# Fitting a nanobody to a bacterial sulfur carrier protein

The surface this nanobody covers is made of a strand, a neighboring helix and adjoining loops, with charged and hydrophobic side chains mixed together. It belongs to the target, the sulfur carrier subunit of bacterial molybdopterin synthase.

Target sequence: MKITVRLFASYREIVGQTRLDVEVPEGATAGDLLRMFVERYPRLGDLAGGTLLAVNRDYAGAETQLRESDEVAFVPPVSGGAGG

Starting nanobody (VHH) sequence: EVQLVESGGGVVQPGGSLRLSCAASGFTFRLYDMYWYRQAAGIERELIASITSSGKINYVDSVKGRFTISRDNSENTMYLQMNSLRAEDTGLYYCARRDAIIFDTDGEPLPEIWYWGQGTLVTVSS

A model of the two together, with the target as the first chain:
């Protein structure tokens, strides 16, 4: 199935894209998708522990199963003028 | 780091059997398609079997009916059962993993990334 990934802030800087489409197996979860990105882009590993996940603009747990054409955002742990 | 380690190669007589294993670590094994390749001396590496993350299997004609690919996601291991071995099956056997297919904003695929094991030698001789 094809999933759209939205990348913001540090995630965008590391990956070099604002949006990607990824083919994932059926039964993949939002957390699985984050792990796939950390593997491909190891610099994301420093951010992954605090990353919030949004599926179709709703915050979601890592165990949330993805469906065809879902949109997933990796939301960074720091917001609003904090450094880093 | 992604690691793939093959084992189970050896010397067998024609008509014999071997079971190869590919132990995987450093990634979420169940999410990835897995592949067996082989390389005879002086020949380019060739695909012989594949198994998708969902368990769909494909073989090249030369091994179909003799080889069986399988995976155990709980043990992060792929297997190749090789029966009715022939002299032409002699070579280095590699397990491989391909990265997920990713498309950029323009819809163009990103470059494919492959990971390979070190290979395990299979020798079929009388």
């Amino acid at each position: 199935m094809k999933i759209t990934v939205r990348l913001f802030a540090s995630y965008r800087e590391i990956v070099g894209q604002t949006r990607l489409d990824v083919e994932v197996p059926e039964g993949a979860t939002a957390g699985d998708l984050l792990r796939m990105f950390v593997e491909r882009y190891p610099r994301l590993g420093d951010l992954a522990g605090g990353t919030l996940l949004a599926v179709n603009r709703d915050y979601a747990g890592a165990e949330t199963q993805l469906r065809e054409s879902d949109e997933v955002a990796f939301v960074p742990p720091v917001s609003g003028g904090a450094g880093g | 780091e992604v690691q793939l380690v093959e084992s189970g190669g050896g010397v067998v007589q024609p008509g014999g059997s071997l079971r190869l294993s590919c132990a995987a670590s450093g990634f979420t094994f169940r999410l990835y398609d897995m592949y067996w390749y082989r390389q005879a001396a002086g020949i380019e590496r060739e695909l012989i079997a594949s198994i998708t993350s969902s368990g769909k299997i494909n073989y090249v004609d030369s091994v179909k009916g003799r080889f069986t690919i399988s995976r155990d996601n709980s043990e992060n291991t792929m297997y190749l059962q090789m029966n009715s071995l022939r002299a032409e099956d002699t070579g280095l056997y590699y397990c491989a993993r391909r990265d997920a297919i990713i498309f950029d904003t323009d819809g163009e695929p990103l470059p494919e990334i492959w990971y390979w094991g070190q290979g395990t030698l299979v020798t079929v001789s009388s």

Residues are numbered sequentially along each chain, not by an antibody scheme, and CDR1 to CDR3 are the binder's variable loops. Every structure here, like every gain, loss or tie, is computed rather than measured. Each round mutates the parent, meaning the best design so far.

## Round 1: L31V

What is L31V likely to do to binding? It is predicted to diminish it. Valine shortens this CDR1 side chain and moves its branch closer to the backbone. Neither the starting design nor the variant can be placed reliably on the target, so contacts cannot explain the loss. The parent stays.

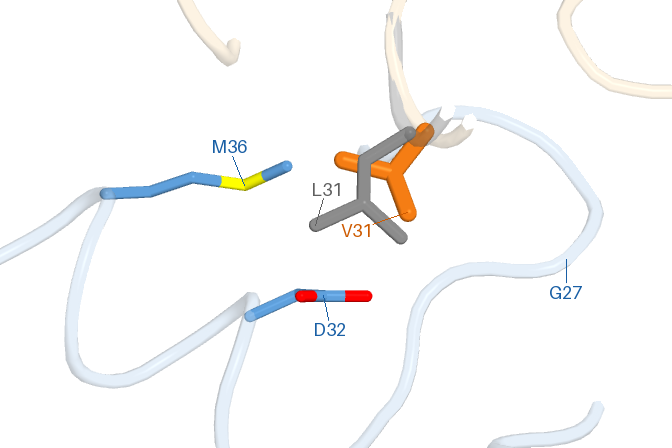
L31V near target Gly27, Asp32 and Met36, with the old binder laid onto the new pose (old side chain gray, new one orange, target residues blue). Dashes in these pictures mark polar contacts in a single prediction; the text goes by what most predictions agree on, which may be fewer bonds.

## Round 2: L31F/I113K

Which better describes L31F/I113K, a stronger binder than the parent or a weaker one? A weaker one, by prediction. CDR1 gains an aromatic ring, and CDR3 trades a hydrophobic side chain for a positive charge. The pose remains uncertain, this round cannot separate the mutations, and both are dropped.

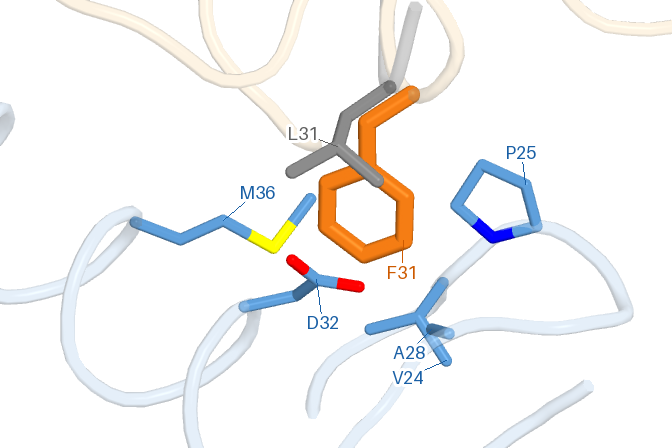
L31F beside target Val24, Pro25, Ala28, Asp32 and Met36.

## Round 3: L31H/I113E

Is L31H/I113E affinity-enhancing, affinity-reducing or neutral? It is computed to be affinity-reducing. The same two binder positions now take a polar ring and a negative charge. Losing hydrophobic surface may matter, but there is no dependable pose to check that against. Neither mutation is kept.

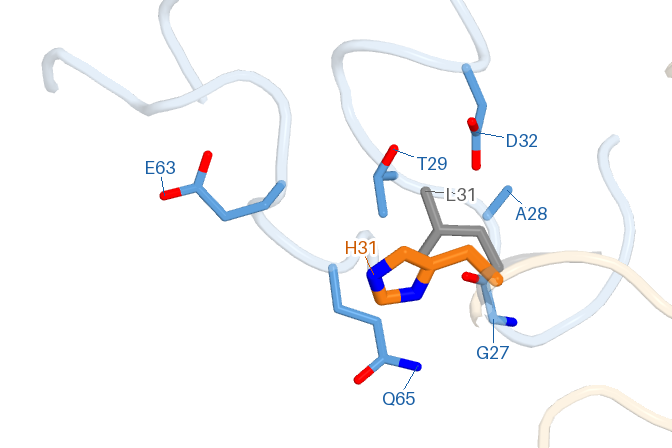
L31H, with the old binder laid onto the new pose, near target Gly27, Ala28, Thr29, Asp32, Glu63 and Gln65.

## Round 4: L110Q

Would L110Q be a stronger or a weaker candidate for binding? Neither; it is predicted to be equivalent. A polar amide replaces a CDR3 leucine, the binder's placement stays unresolved, and the parent is unchanged.

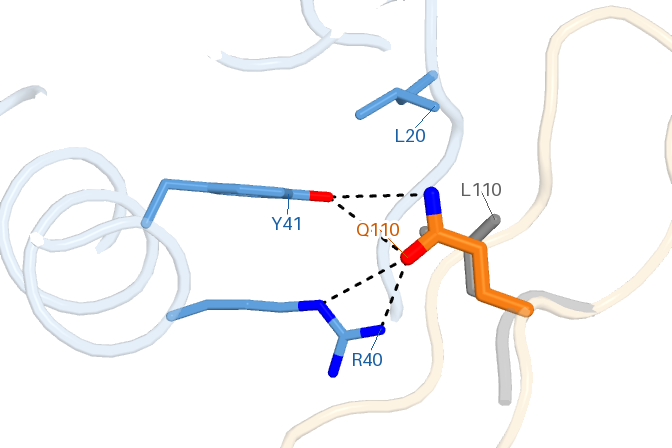
L110Q with target Leu20, Arg40 and Tyr41.

## Round 5: I113K

What is I113K alone likely to do to binding? It is expected to diminish it. No trustworthy contacts show why, but this CDR3 lysine is unfavorable by itself, so the loss in round 2 cannot simply be blamed on L31F. The binder keeps Ile113.

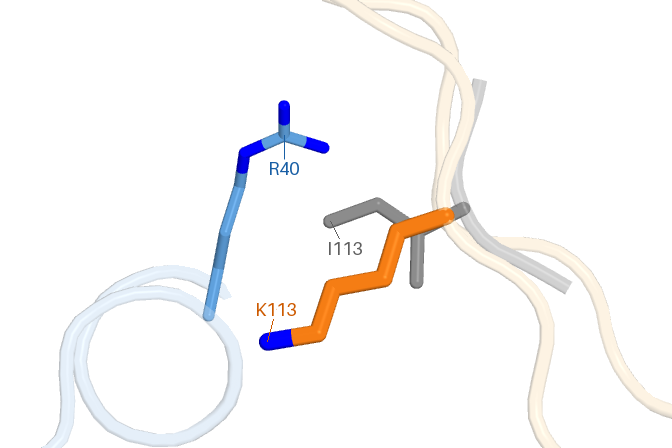
I113K beside target Arg40.

## Round 6: F103Y

Is F103Y better described as a stronger or a weaker binder than the parent? A stronger one, as modelled. With one added hydroxyl in CDR3, the previously unplaced binder takes a well-defined pose. Its Tyr103 makes a backbone-to-backbone hydrogen bond with target Asp21, rests against target Asp21 and Glu23, and hydrogen bonds to Glu23.

Unlike phenylalanine, tyrosine can donate a side-chain hydrogen bond to a carboxylate, which plausibly helps settle this design along the acidic strand. F103Y is carried forward.

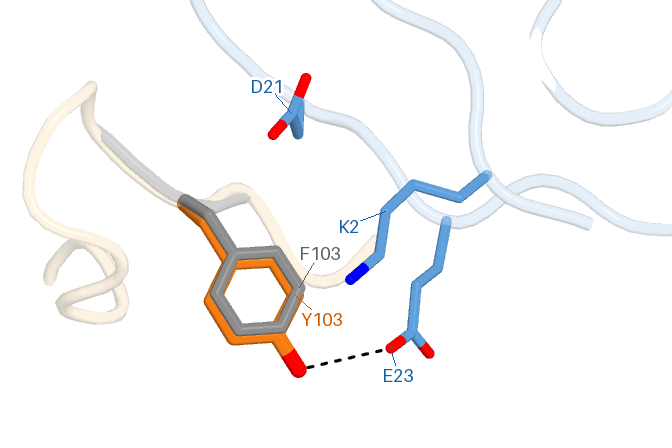
F103Y with target Lys2, Asp21 and Glu23.

## Round 7: E108R

Does E108R class as affinity-enhancing, affinity-reducing or neutral? Neutral, in the prediction. Neither glutamate nor arginine at this CDR3 position holds a lasting contact with the target, which probably explains why even a charge reversal is tolerated. The parent stands.

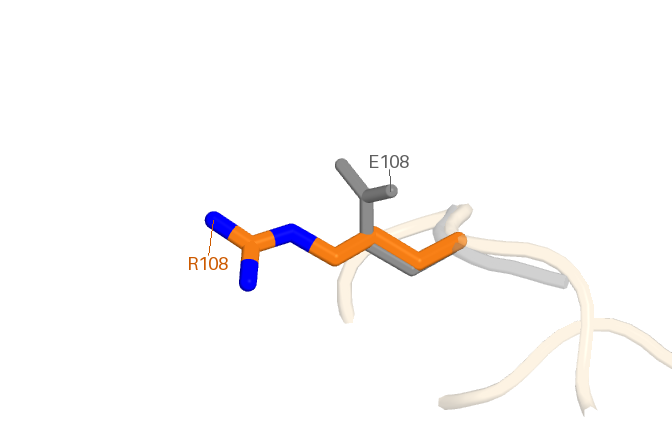
E108R, with no target residue close enough to draw.

## Round 8: I101N

Would I101N make a stronger or a weaker candidate? Neither; its computed binding is about the same. In CDR3, both residues lie against target Glu23 and share a backbone-to-backbone hydrogen bond with it. Asparagine adds another hydrogen bond to Glu23, and binder Leu110 comes to rest on target Leu20.

The new bond may only repay the cost of drawing polar groups away from water. The mutation is not adopted in this round.

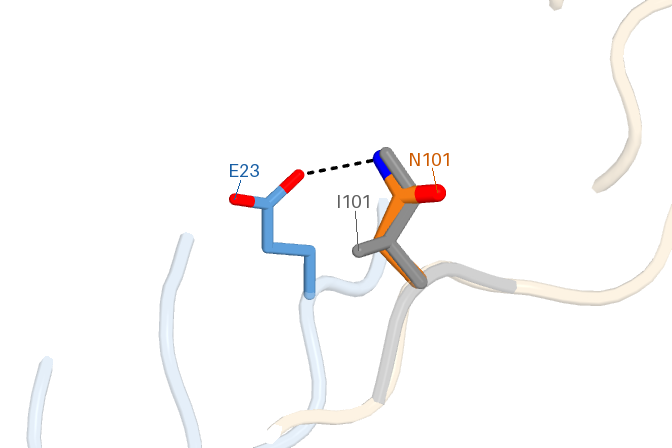
I101N beside target Glu23.

## Round 9: S53Y/Y103I

What is S53Y/Y103I likely to do to binding? It is predicted to diminish it greatly. In the parent, CDR2 Ser53 grazes target Pro25, while binder Tyr103 bonds to target Asp21 and Glu23. The variant has no reliable pose at all.

A bulky ring at binder position 53 could crowd the target loop, and isoleucine at 103 offers neither ring nor hydroxyl. Either or both could be responsible, and both are discarded.

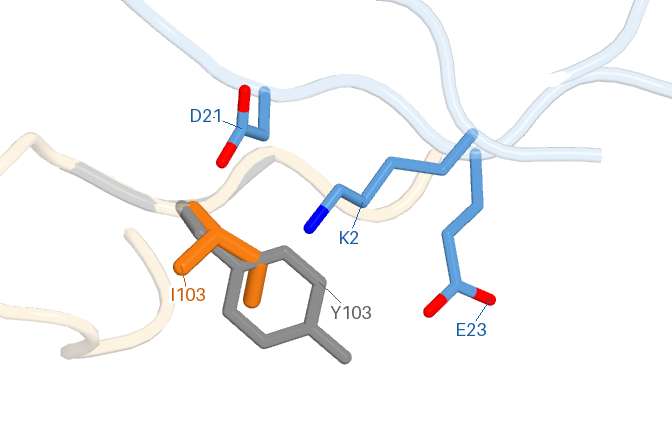
Y103I with target Lys2, Asp21 and Glu23.

## Round 10: T28Q

Which describes T28Q, a stronger binder than the parent or a weaker one? Neither; it is modelled as binding equivalently. In CDR1, Thr28 hydrogen bonds to Arg35 on the target helix, whereas glutamine only brushes target Asp32 and Arg35. Binder Leu31 also leaves target Ala28, and binder Tyr32 loses its hydrogen bond to target Glu39.

These losses would suggest a decline, so the contacts do not explain the tie. Threonine stays.

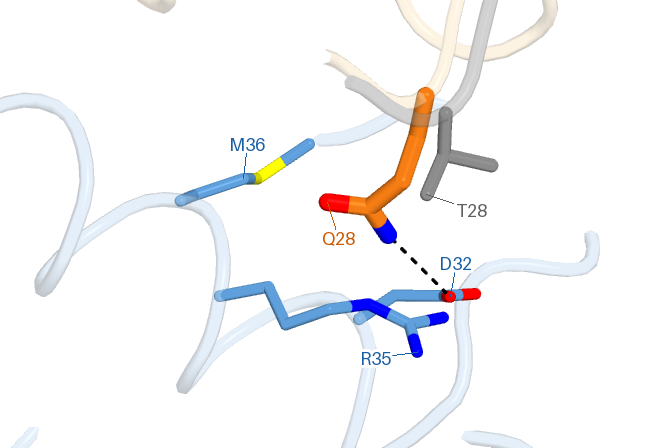
T28Q near target Asp32, Arg35 and Met36.

## Round 11: L31Q

Is L31Q affinity-enhancing, affinity-reducing or neutral? Strongly affinity-reducing, by prediction. Leu31 of CDR1 nestles against target Pro25, Ala28, Asp32 and Met36, a largely hydrophobic patch where loop meets helix. With glutamine, the binder loses its defined placement.

A polar amide probably cannot replace leucine's fit against these mostly nonpolar neighbors. The parent is retained.

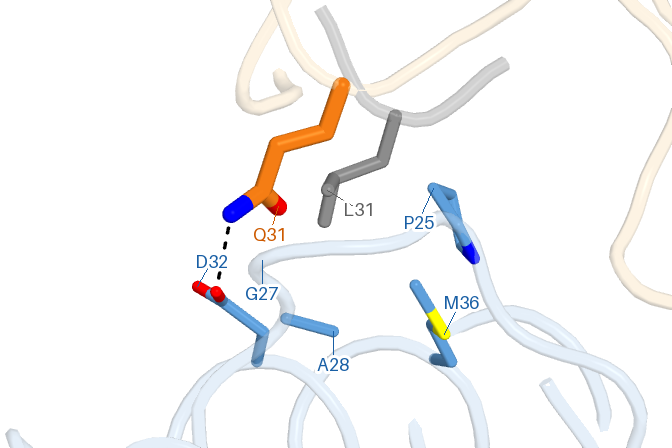
L31Q among target Pro25, Gly27, Ala28, Asp32 and Met36.

## Round 12: S53A

Would S53A be a stronger or a weaker candidate for binding? Stronger, the prediction suggests. Serine in CDR2 only skims target Pro25, while alanine sits against it. A small nonpolar side chain plausibly suits the proline ring better than a hydroxyl does.

Other shifts may contribute. Binder Thr28 gains hydrogen bonds to target Glu39, one involving backbone. Meanwhile, binder Arg30 approaches the like-charged target Arg35, binder Leu31 loses its packing with target Pro25 and Ala28, and binder Arg97 loses a salt bridge to target Glu39. S53A joins F103Y in the parent.

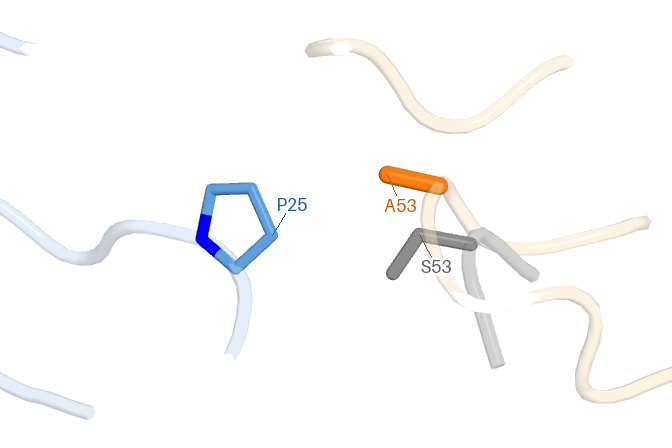
S53A beside target Pro25.

## Round 13: Y103F

What is Y103F likely to do to binding? It is expected to diminish it sharply. Phenylalanine preserves this CDR3 residue's packing against target Lys2, Asp21 and Glu23, along with the backbone bond to Asp21. Only the hydrogen bond to Glu23 disappears, suggesting that this parent leans heavily on the hydroxyl. Tyrosine is kept.

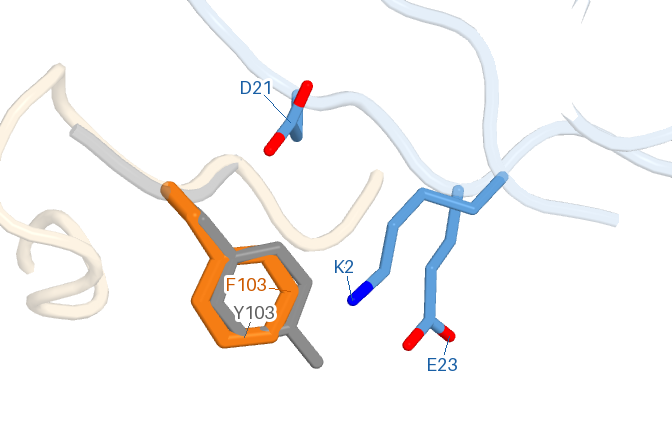
Y103F with target Lys2, Asp21 and Glu23.

## Round 14: F27D/I101N

Is F27D/I101N a stronger binder than the parent or a weaker one? A stronger one, as computed. In CDR1, Phe27 hardly reaches target Glu39, whereas Asp27 forms a salt bridge with target Arg35. In CDR3, Asn101 keeps isoleucine's packing and backbone bond with target Glu23 and adds a further hydrogen bond to it. Binder Val2 and Thr28 now lean on target Glu39, though Thr28 loses its backbone bond there, and binder Leu31 regains target Pro25.

I101N alone is neutral in round 8, which hints that the new charge pair matters. That parent differs, however, and F27D is not tested alone, so the credit belongs to the pair. Both are carried forward.

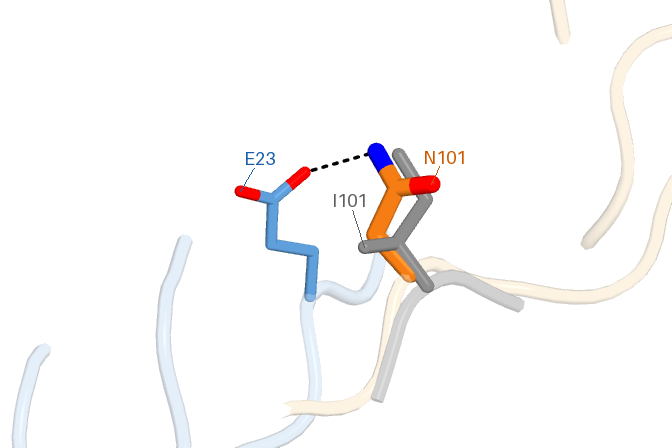
I101N with target Glu23.

## Round 15: L31Y

Does L31Y count as affinity-enhancing, affinity-reducing or neutral? It is predicted to be affinity-reducing. Tyrosine retains the CDR1 leucine's contacts with target Pro25, Asp32 and Met36, adds Ala28, and hydrogen bonds to Asp32. Binder Thr28 meets target Met36, and binder Arg30 bonds to the backbone of target Gly27 while moving clear of target Arg35.

However, binder Asp27 loses its salt bridge, and the extra bond from binder Asn101 shifts to the backbone of target Glu23. The larger ring seems to gain contacts by disturbing more useful ones. Leucine stays.

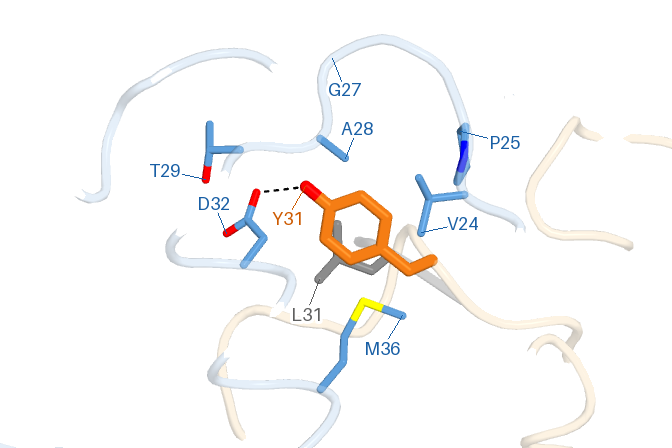
L31Y among target Val24, Pro25, Gly27, Ala28, Thr29, Asp32 and Met36.

## Round 16: Y103F

Would Y103F be a stronger or a weaker candidate than the current parent? Neither; predicted binding is about equal. The CDR3 phenylalanine keeps the backbone bond to target Asp21 and still lies against target Glu23, but loses the packing with Asp21 and the hydrogen bond to Glu23.

The same mutation is very costly in round 13. Binder Asn101 now also bonds to target Glu23, and binder Asp27 engages the helix, so the hydroxyl may have become dispensable. A mutation's effect depends on the sequence around it. The parent retains Tyr103.

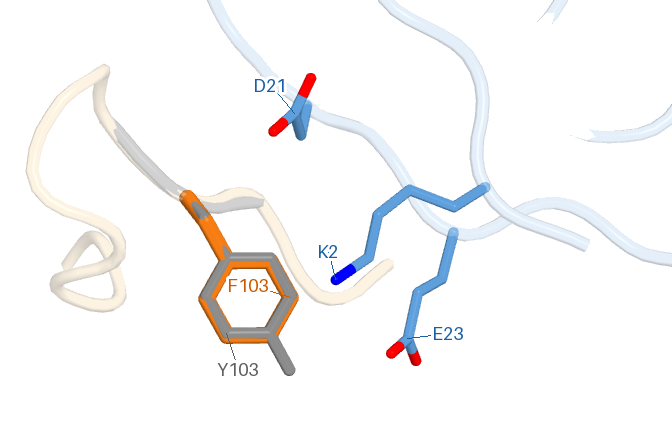
Y103F beside target Lys2, Asp21 and Glu23.

## Round 17: L31M/Y32M

What is L31M/Y32M likely to do to binding? Diminish it, according to the prediction. In CDR1, Met31 adds target Val24 and Ala28 to leucine's contacts, and Met32 lies against target Met36 as tyrosine does. Binder Asp27 and Leu110 gain packing with target Arg35 and Arg40, respectively, while binder Asp99 draws near the like-charged target Glu39.

That repulsion, or the cost of ordering two flexible methionines, may outweigh the added contacts. Neither mutation can be singled out, and neither is kept.

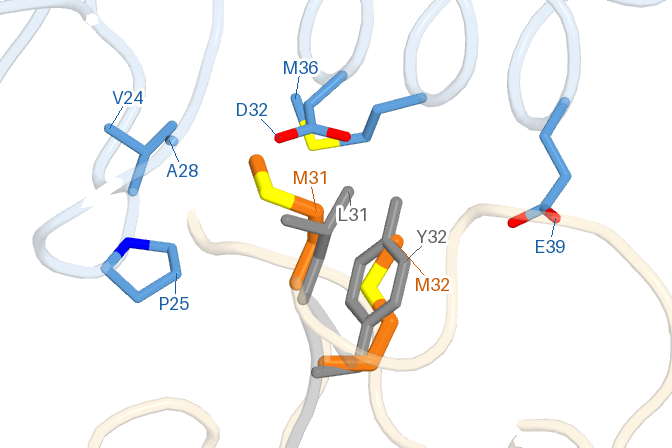
L31M/Y32M with target Val24, Pro25, Ala28, Asp32, Met36 and Glu39.

## Round 18: Y103D/L110T

Which better describes Y103D/L110T, a stronger binder or a weaker one? A far weaker one, as modelled. In the parent's CDR3, Tyr103 bonds to target Asp21 and Glu23, while Leu110 lightly touches target Leu20, Arg40 and Tyr41. The variant cannot be placed with confidence.

Aspartate removes the ring and would put a negative charge beside two others. That is a plausible cause, although L110T may share the blame. The parent stands.

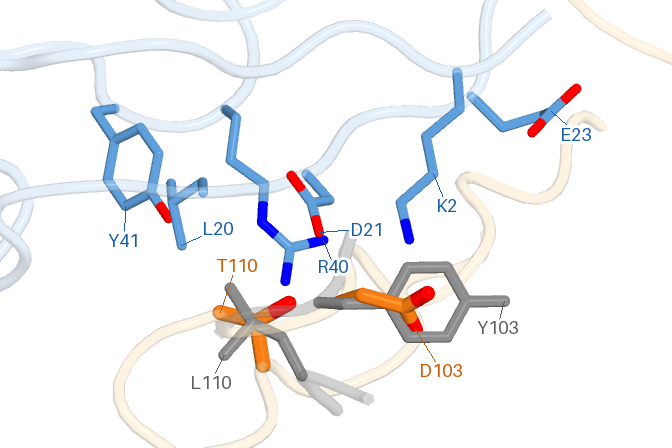
Y103D/L110T with target Lys2, Leu20, Asp21, Glu23, Arg40 and Tyr41.

## Round 19: T28Y/D99Q

Is T28Y/D99Q affinity-enhancing, affinity-reducing or neutral? It is computed to be affinity-reducing. In CDR1, Tyr28 still rests on target Arg35 but lacks threonine's packing and hydrogen bond with target Glu39. In CDR3, Gln99 presses against target Glu39 and Arg40, where aspartate merely grazes Arg40. Binder Leu110 gains packing with target Arg40, and binder Tyr115 bonds to target Glu39.

Binder Val2, however, leaves target Glu39, and binder Asp27 loses its salt bridge. The losses along the helix may outweigh the gains, though the two mutations cannot be separated. Both are dropped.

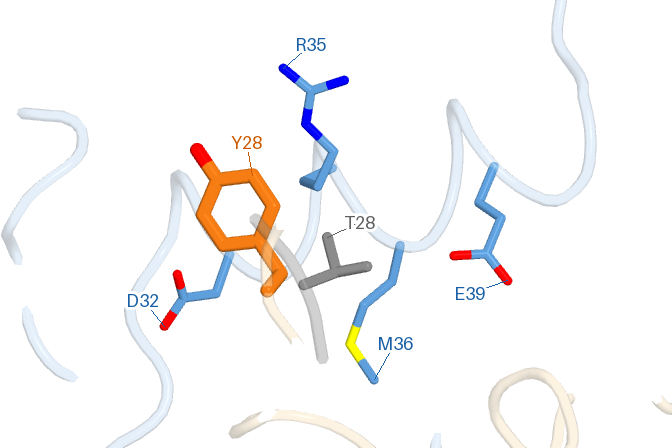
T28Y near target Asp32, Arg35, Met36 and Glu39.

## The final design: F27D/S53A/I101N/F103Y

The best design overall comes from round 14. It is predicted to bind far better than the starting nanobody, with a confidently modelled interface.

Final sequence: EVQLVESGGGVVQPGGSLRLSCAASGDTFRLYDMYWYRQAAGIERELIASITASGKINYVDSVKGRFTISRDNSENTMYLQMNSLRAEDTGLYYCARRDANIYDTDGEPLPEIWYWGQGTLVTVSS

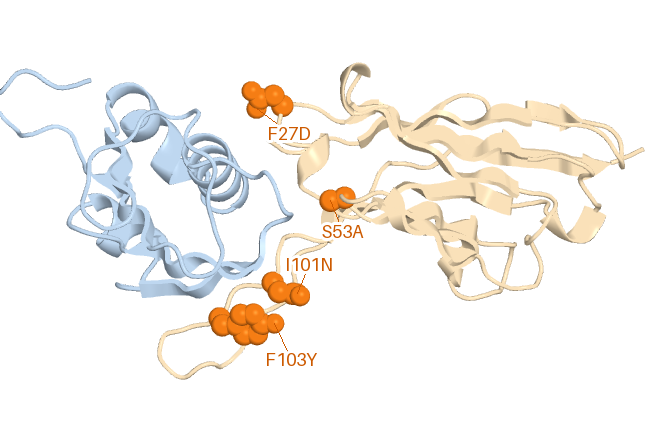
The whole final complex, with the target pale blue, the binder pale orange and side chains that differ from the start as orange spheres.

## What this target wants from a binder

Along the target strand, the predictions favor a CDR3 that pairs backbone to backbone with Asp21 and Glu23 and offers Glu23 a hydrogen-bond donor. Binder Tyr103 and Asn101 do this, with tyrosine's hydroxyl mattering most before F27D/I101N is present. Between them, binder Ile102 covers target Leu20, Val22 and Arg40.

At target Pro25 and Met36, they favor nonpolar side chains of well-matched size: binder Ala53 against the proline and Leu31 against both, with binder Tyr32 also on the methionine. Every variant that replaces Leu31, alone or in a pair, fares worse.

On the helix, they favor complementary polar groups. In the final model, binder Asp27, Arg30 and Arg97 form salt bridges with target Arg35, Asp32 and Glu39, respectively. Binder Thr28 hydrogen bonds to target Glu39, and binder Pro111 and Ile113 engage target Arg40.

The predictions argue against a charge at binder position 113. On the weaker evidence of paired mutations, they also disfavor bulky rings at binder positions 28 and 53 and a nonaromatic residue at 103. Extra contacts alone do not improve predicted binding, particularly when they come at the expense of the salt bridge to target Arg35.